The target was the DUF2470 domain-containing protein.

Target sequence: MRPNPAEIVRTLVAGRLPGLVHLAHRPGPHHARHVTDPDGRVLLLVPVASHLAAALQPVAGGDDVAVVLDVLDLPPAAGAPGLGRAWVSGWAAELHGDEARHAAVDFAAVEPTGDLLDLGTCFRLFRFEVVEVRWERAGVVHRVDPVEYAGAEPDPVHPVEARLLADLAEDDSARVTEYLRRQLGLTEKAPDGTPRVVRIDRYGLVVALGRPGSGRRVRLAFPGPVADPADLPGLLPPLRLPAGARPPR

Starting minibinder sequence: SEFERYKSAVSRRFMDLLFELYILGETSDDTVREYRRLDRIFQRLQGFARRHSDDDDQERFLARLLAE

Predicted complex (target, then binder):
Amino acid sequence: MRPNPAEIVRTLVAGRLPGLVHLAHRPGPHHARHVTDPDGRVLLLVPVASHLAAALQPVAGGDDVAVVLDVLDLPPAAGAPGLGRAWVSGWAAELHGDEARHAAVDFAAVEPTGDLLDLGTCFRLFRFEVVEVRWERAGVVHRVDPVEYAGAEPDPVHPVEARLLADLAEDDSARVTEYLRRQLGLTEKAPDGTPRVVRIDRYGLVVALGRPGSGRRVRLAFPGPVADPADLPGLLPPLRLPAGARPPR
Amino acid sequence: SEFERYKSAVSRRFMDLLFELYILGETSDDTVREYRRLDRIFQRLQGFARRHSDDDDQERFLARLLAE
Repeated sequence: MRPNPAEIVRTLVAGRLPGLVHLAHRPGPHHARHVTDPDGRVLLLVPVASHLAAALQPVAGGDDVAVVLDVLDLPPAAGAPGLGRAWVSGWAAELHGDEARHAAVDFAAVEPTGDLLDLGTCFRLFRFEVVEVRWERAGVVHRVDPVEYAGAEPDPVHPVEARLLADLAEDDSARVTEYLRRQLGLTEKAPDGTPRVVRIDRYGLVVALGRPGSGRRVRLAFPGPVADPADLPGLLPPLRLPAGARPPR
Repeated sequence: SEFERYKSAVSRRFMDLLFELYILGETSDDTVREYRRLDRIFQRLQGFARRHSDDDDQERFLARLLAE
């Protein structure tokens, strides 16, 4: 099993990667603090005294503003394959009152911040429902069904991926290497070189083979998709540490 | 409803043109003109929907809009 395009886009736009916002009829793009809520709607947390706040101001009559959120993957390690680039678009409007308070809870579930206490003074909260979805990988732009996007879930492992990769690298490489060779049916003298974990997602590991930069990769699938990253130590024996394990960084 | 279907279709088409113009760098006058037309139509539909939740009112509004 492996992630489908809707899951990849949900992961890219979830709020863990830097986002750019492009605006119809207005200068841009702008860096934006964003998350997505459980239905995949985009929330933008915008300083009142910013060019983005000015650009998001509707004209007289209370018009919504058309926006595109643009997110490029930042892979967690050298040699890790990229997830590509996502564009999600819709009509942004500022939230007020109870609606803003409920959306602030959704924002905080992804990015807790005291700035949410300053809505209406120092920050404004905007939201858009996603109407169109595009995903690019390897130079090819794909259209993703917005209904499938909204119904998909961001990968729950992605927020902790970099930490998990660091833990695997810190736990003596010989132990991890032996595990990978056993699972892949490799020998120490194989021309493939030392296998290395370069990505982790809810479906499994991506393992690089051969010399660094060769581009050779295989997937080691978990028995089933992970719902809670806390379950990963039971699936990955090298992540099980003896008593007195180092604290997370 | 026919109102919601039409509004969704306008919105999706508008977002396609937005992507062409601003992400892909298309500069066709026909694309720009259609983009501006759909923007105006969407704003009228959305503005009406915010003030009026009754399906019959929305369908009558749509009928008037299309007759223009």

All structures and binding effects described here were computed, and none was measured in an experiment.

## Mutant 1: M15->G

M15, on the binder's first helix, lay against the target strand residues S89, G90, W91, V131 and E132. Under M15->G, predicted affinity fell steeply, and the starting design remained the parent sequence. The mutant could not be placed on the target with confidence. Removing the side chain probably emptied a central hydrophobic contact, and glycine may also have destabilized the helix.

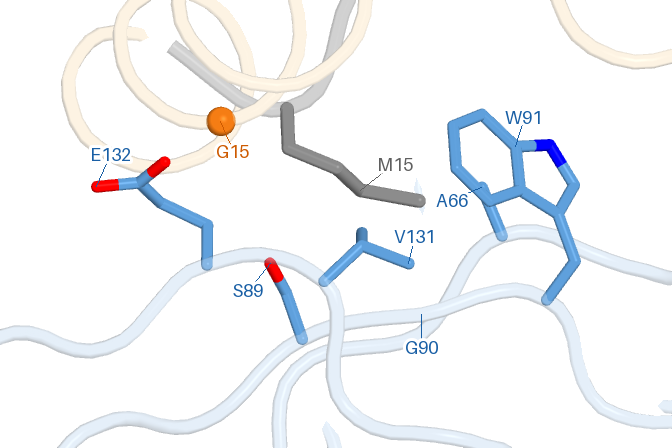
M15->G, with the old residue in gray, the new one in orange and target residues A66, S89, G90, W91, V131 and E132 in blue. Each close-up shows one of several predicted models, with close polar atoms joined by dashes; the description keeps to bonds found in a majority of the models.

## Mutant 2: F19->W

One turn along the helix, binder F19 rested on target W87 and R134. The predicted effect of F19->W on affinity was beneficial, and the mutant became the parent sequence. Tryptophan kept the contact with target R134 and reached V141, while the W87 contact dropped out of this model. The larger ring likely covered more of the strand surface.

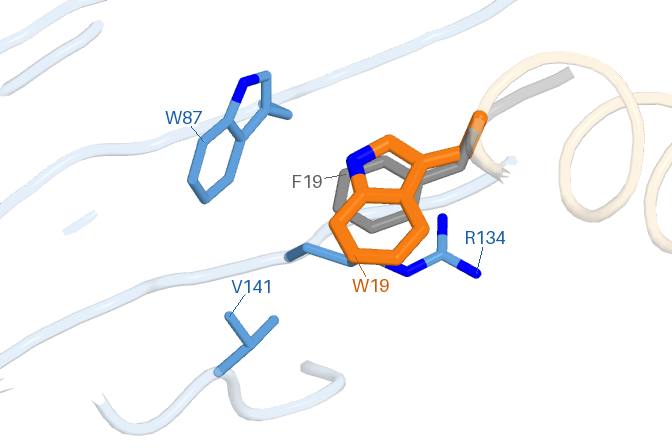
F19->W beside target W87, R134 and V141.

## Mutant 3: F14->L and M15->N

F14->L and M15->N changed neighboring binder residues. Both had touched target A66 and W91, with M15 also covering S89, G90, V131 and E132. Computed binding strength was far lower than for the parent sequence, which was retained. No reliable bound structure emerged. A short, polar asparagine seemed poorly suited to the methionine site, but the effects of the two mutations could not be separated.

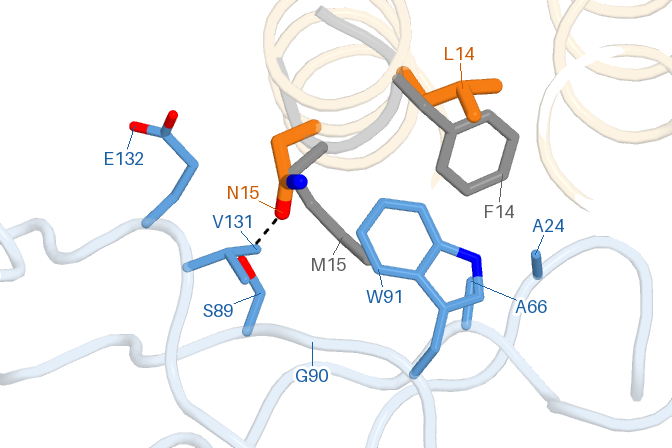
F14->L and M15->N with target A24, A66, S89, G90, W91, V131 and E132.

## Mutant 4: R50->K

R50, on the binder's second helix, formed a salt bridge with D64 in a target loop. The modelled grip of the R50->K mutant was about as tight as before, and arginine stayed. Lysine made the same salt bridge, suggesting that either long, positively charged side chain could serve this acidic loop.

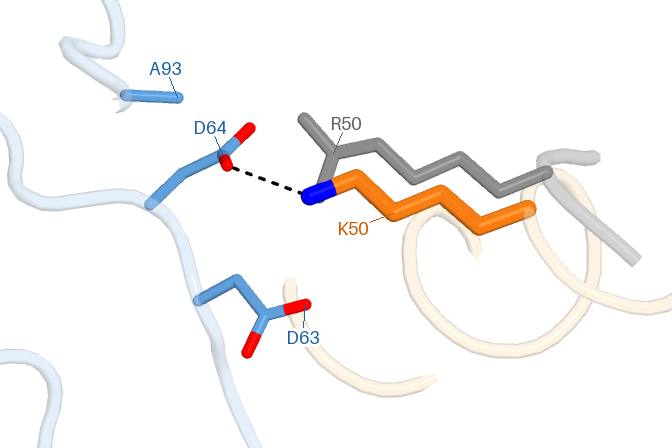
R50->K near target D63, D64 and A93.

## Mutant 5: Y22->A and D55->E

Y22->A removed a binder side chain that lay on target A24 and hydrogen-bonded to the backbone of H25. It came with D55->E, at a third-helix position lacking any persistent target contact. The model suggested that the pair greatly enhanced recognition, and both entered the parent sequence.

A22 still touched target A24, and E55 made no lasting contact. Binder L18, L21 and V32 gained contacts with target V67, A24 and H25, respectively. Binder R12 lost its contact with target V131, M15 with A66, and Q46 its hydrogen bond to D64. Removing the bulky tyrosine may have let the surrounding nonpolar residues settle against the target, although neither mutation was tested alone.

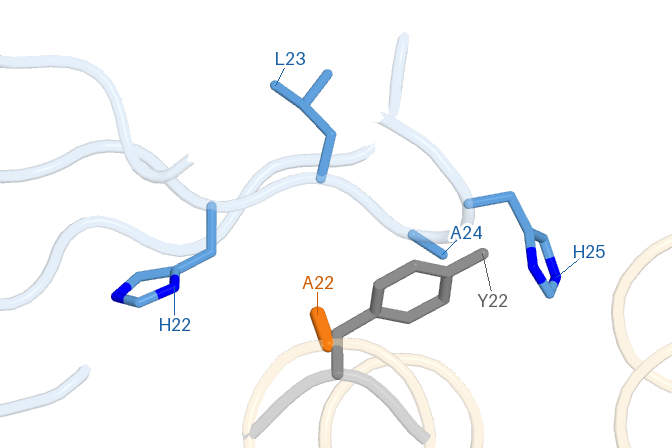
Y22->A beside target H22, L23, A24 and H25.

## Mutant 6: M15->I

Binder M15 still spanned target S89, G90, W91, V131 and E132. What M15->I produced was much weaker predicted binding, and it was set aside. Isoleucine held the other contacts but missed W91. On the second helix, binder Q46 and R50 gained contacts with target D64 and D63, respectively, while Q43 left target G62. Hydrophobicity alone appeared insufficient at position 15, which probably needed methionine's flexible, unbranched reach.

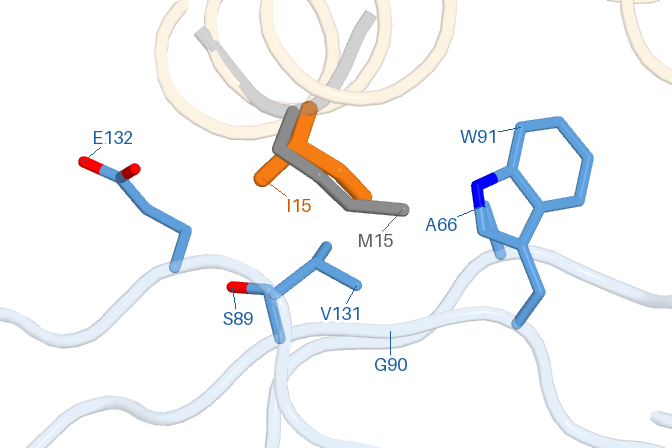
M15->I among target A66, S89, G90, W91, V131 and E132.

## Mutant 7: D16->R

Binder D16 formed salt bridges with target R134 and R143, but sat near the negative charge of E132. Under D16->R, predicted affinity hardly moved, and aspartate was kept. Arginine paired with target E132 and approached the like charge of R143. In this patch of mixed charge, the reversal apparently traded one balance of attraction and repulsion for another.

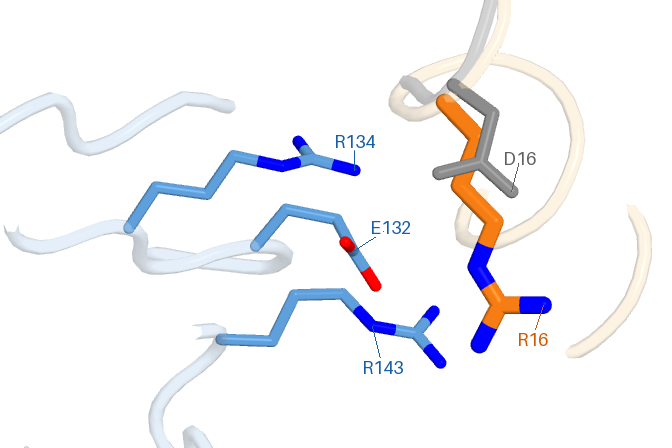
D16->R facing target E132, R134 and R143.

## Mutant 8: Q43->T

Q43, on the binder's second helix, touched target G62 and hydrogen-bonded to the backbone of D63 and D64. The computed effect of Q43->T on affinity was strongly detrimental, so glutamine stayed. Threonine had no sustained contact with the target, although binder R50 gained packing against target D63. The shorter side chain probably could not reach the loop backbone.

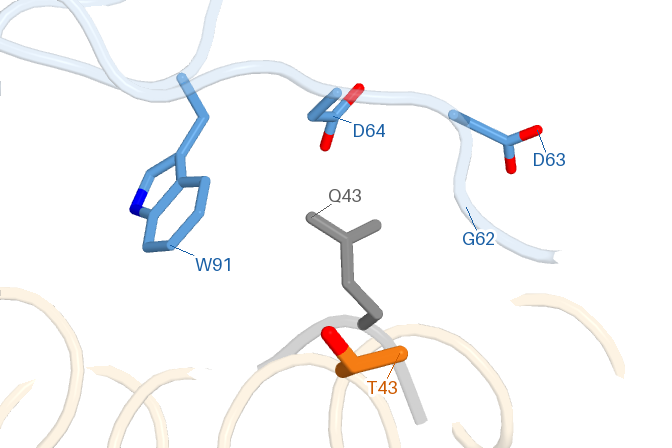
Q43->T with target G62, D63, D64 and W91.

## Mutant 9: I23->N and F42->L

I23->N replaced a binder residue that lay on target H22, V68 and W87, while F42->L replaced a ring resting on target W91. Predicted binding strength was far below that of the parent sequence, and neither mutation was adopted. The model found no dependable arrangement for the complex. Lost hydrophobic packing at either site, or both, could have been responsible.

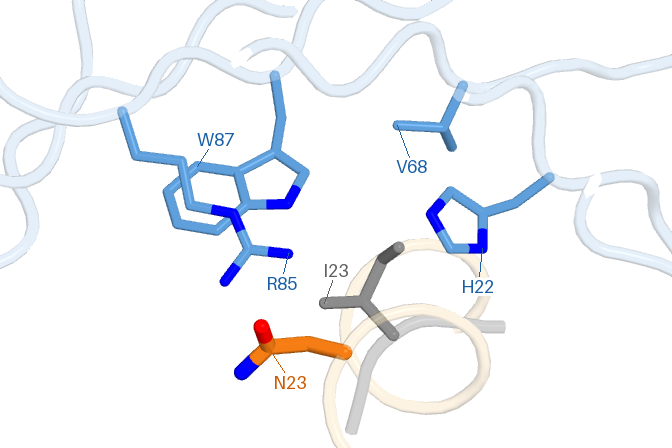
I23->N near target H22, V68, R85 and W87.

## Mutant 10: W19->F

Binder W19 now touched target W87, R134 and V141, and W19->F restored the starting residue. The mutant's predicted grip was looser than before, so tryptophan was retained. Phenylalanine met W87 and R134 but not V141. This agreed with mutant 2 and supported the inference that the larger ring's extra reach mattered.

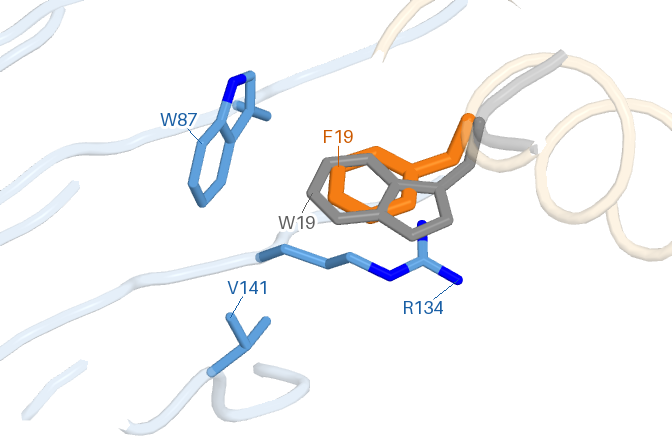
W19->F against target W87, R134 and V141.

## Mutant 11: S11->F and W19->A

S11->F replaced a binder serine hydrogen-bonded to target W91, and W19->A removed the ring covering target W87, R134 and V141. The model indicated that together they severely hindered recognition, and the parent sequence stood. The mutant's position on the target was uncertain. Phenylalanine could not supply serine's hydrogen bond and might have crowded W91, while alanine probably gave up much of the packing at position 19. Their separate costs were unknown.

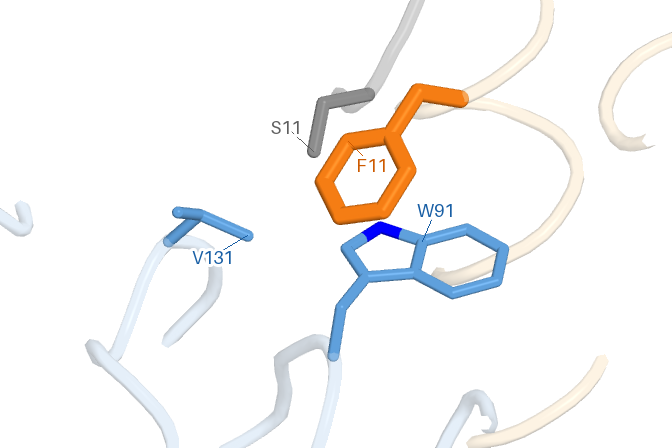
S11->F beside target W91 and V131.

## Mutant 12: D16->Y

D16->Y put a neutral aromatic residue where the binder had paired with target R134 and R143, close to E132. What it produced was weaker modelled binding, and it was not carried forward. Tyrosine only grazed R134. Since arginine had been tolerated here, the likely cost was having no salt bridge of either polarity.

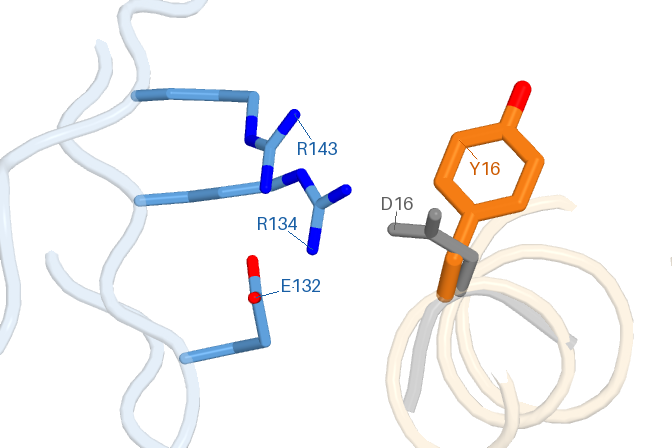
D16->Y near target E132, R134 and R143.

## Mutant 13: I23->Q

Binder I23 sat against the target strand residues H22, V68 and W87. Under I23->Q, computed affinity dropped sharply, and isoleucine stayed. Glutamine retained only the W87 contact. Binder R12, M15 and L18 picked up target E132, A66 and L23, respectively, but Q43 lost its hold on the target loop from G62 to D64. A polar side chain on this largely nonpolar patch may have shifted the whole binder, disturbing distant hydrogen bonds.

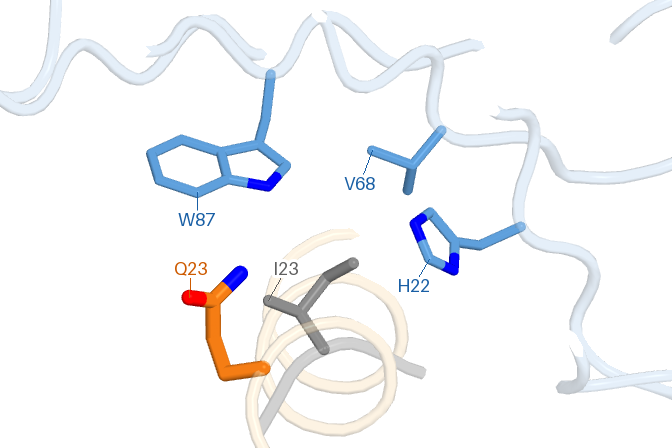
I23->Q with target H22, V68 and W87.

## Mutant 14: W19->F and Q43->N

W19->F reduced the binder ring lying on target W87, R134 and V141, while Q43->N shortened the side chain engaging target G62, D63 and D64. The expected grip was much looser than before, and both were set aside. F19 again missed V141, and N43 merely brushed the loop. Asparagine's amide apparently fell short of the backbone, although the change at position 19 probably shared in the loss.

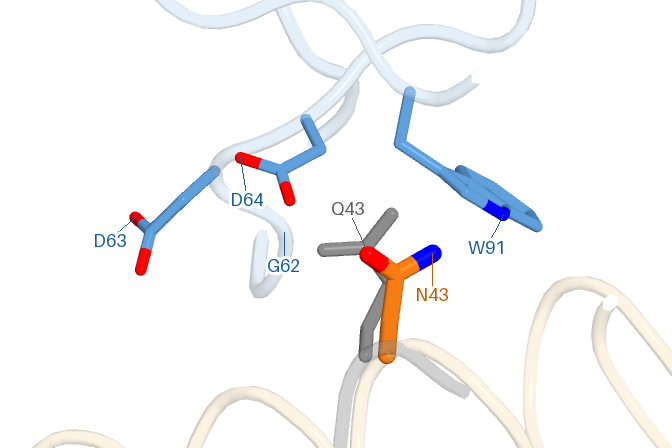
Q43->N beside target G62, D63, D64 and W91.

## Mutant 15: D16->E and A63->R

D16->E lengthened the binder's acidic partner for target R134 and R143, and A63->R changed a third-helix residue with no regular target contact. Predicted binding strength seemed level with the parent sequence, which was kept. E16 formed a salt bridge with target R143 alone and remained near E132, while binder R63 did not engage the target. Position 16 again seemed to accept different charged side chains.

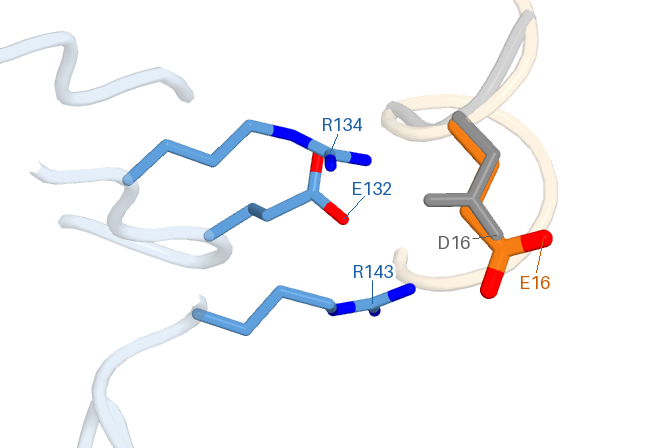
D16->E facing target E132, R134 and R143.

## Mutant 16: R50->H

In the parent sequence, R50 now formed salt bridges with target D63 and D64. The model suggested that R50->H hindered recognition, and arginine remained. Histidine made only marginal contact with D63, and binder Q43 lost its packing on target G62 and its hydrogen bond to the D64 backbone. Being shorter and mostly uncharged, histidine probably could not hold the loop as arginine or lysine had.

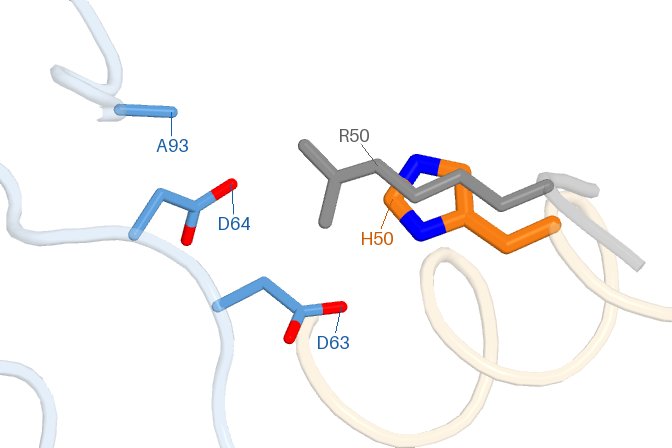
R50->H near target D63, D64 and A93.

## Mutant 17: F14->A

The ring of binder F14 lay on target A66 and W91. What F14->A produced was tighter predicted binding, and this mutant became the parent sequence. Alanine still touched W91, and binder M15 gained contact with target A66, while L21 lost contact with target A24. The smaller residue may have given methionine room to settle, and alanine's preference for helices may also have helped.

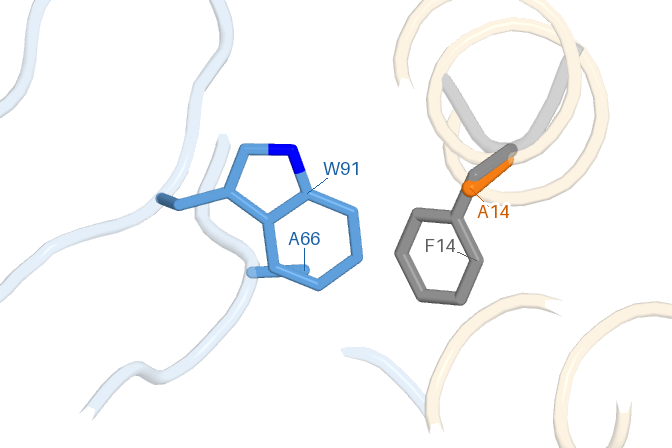
F14->A beside target A66 and W91.

## Mutant 18: D39->T

D39, on the binder's second helix, scarcely reached target W91. Under D39->T, predicted affinity was essentially unmoved, and the mutation was not adopted. Threonine packed against W91 and binder L21 regained target A24, but Q43 lost its hydrogen bond to the backbone of target D63. These changes may have offset one another.

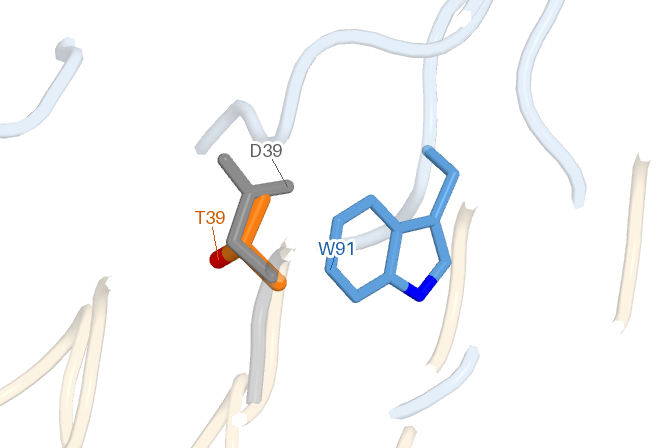
D39->T next to target W91.

## The final design

The best design was mutant 17, carrying F14->A, F19->W, Y22->A and D55->E. It was predicted to bind far better than the starting design, with a confidently modelled interface.

Final sequence: SEFERYKSAVSRRAMDLLWELAILGETSDDTVREYRRLDRIFQRLQGFARRHSDEDDQERFLARLLAE

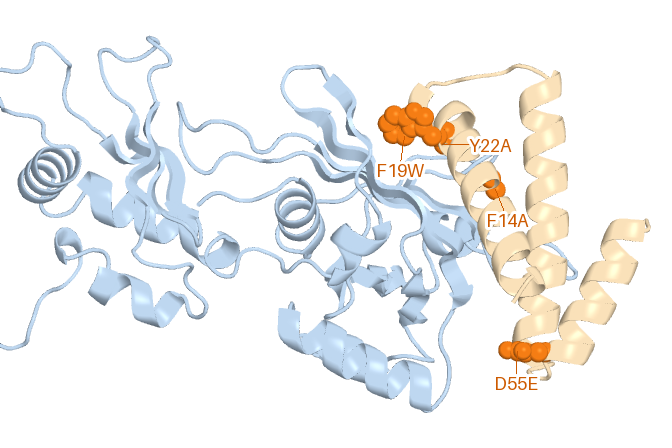
The final complex, with the target in pale blue, the binder in pale orange and side chains that differ from the start as orange spheres.

The predictions favored a binder whose first helix laid well-fitted hydrophobic side chains across the target's strands. These were methionine at 15 reaching target W91, tryptophan at 19 extending to target V141, and isoleucine at 23 against target H22, V68 and W87. Small residues suited the neighboring positions: alanine at 14 and probably at 22, where it was tested only with D55->E. Binder S11, L18 and F42 also contacted the target, but their individual importance was not established.

Among the polar contacts, the predictions favored glutamine at 43 to reach the backbone of target D63 and D64, and arginine or lysine at 50 to pair with that acidic loop. Position 16 accepted either charge, provided a salt bridge formed. The changes to avoid were glycine or isoleucine at 15, a smaller ring at 19, a polar amide at 23, a shorter side chain at 43, and loss of charge at 16 or 50.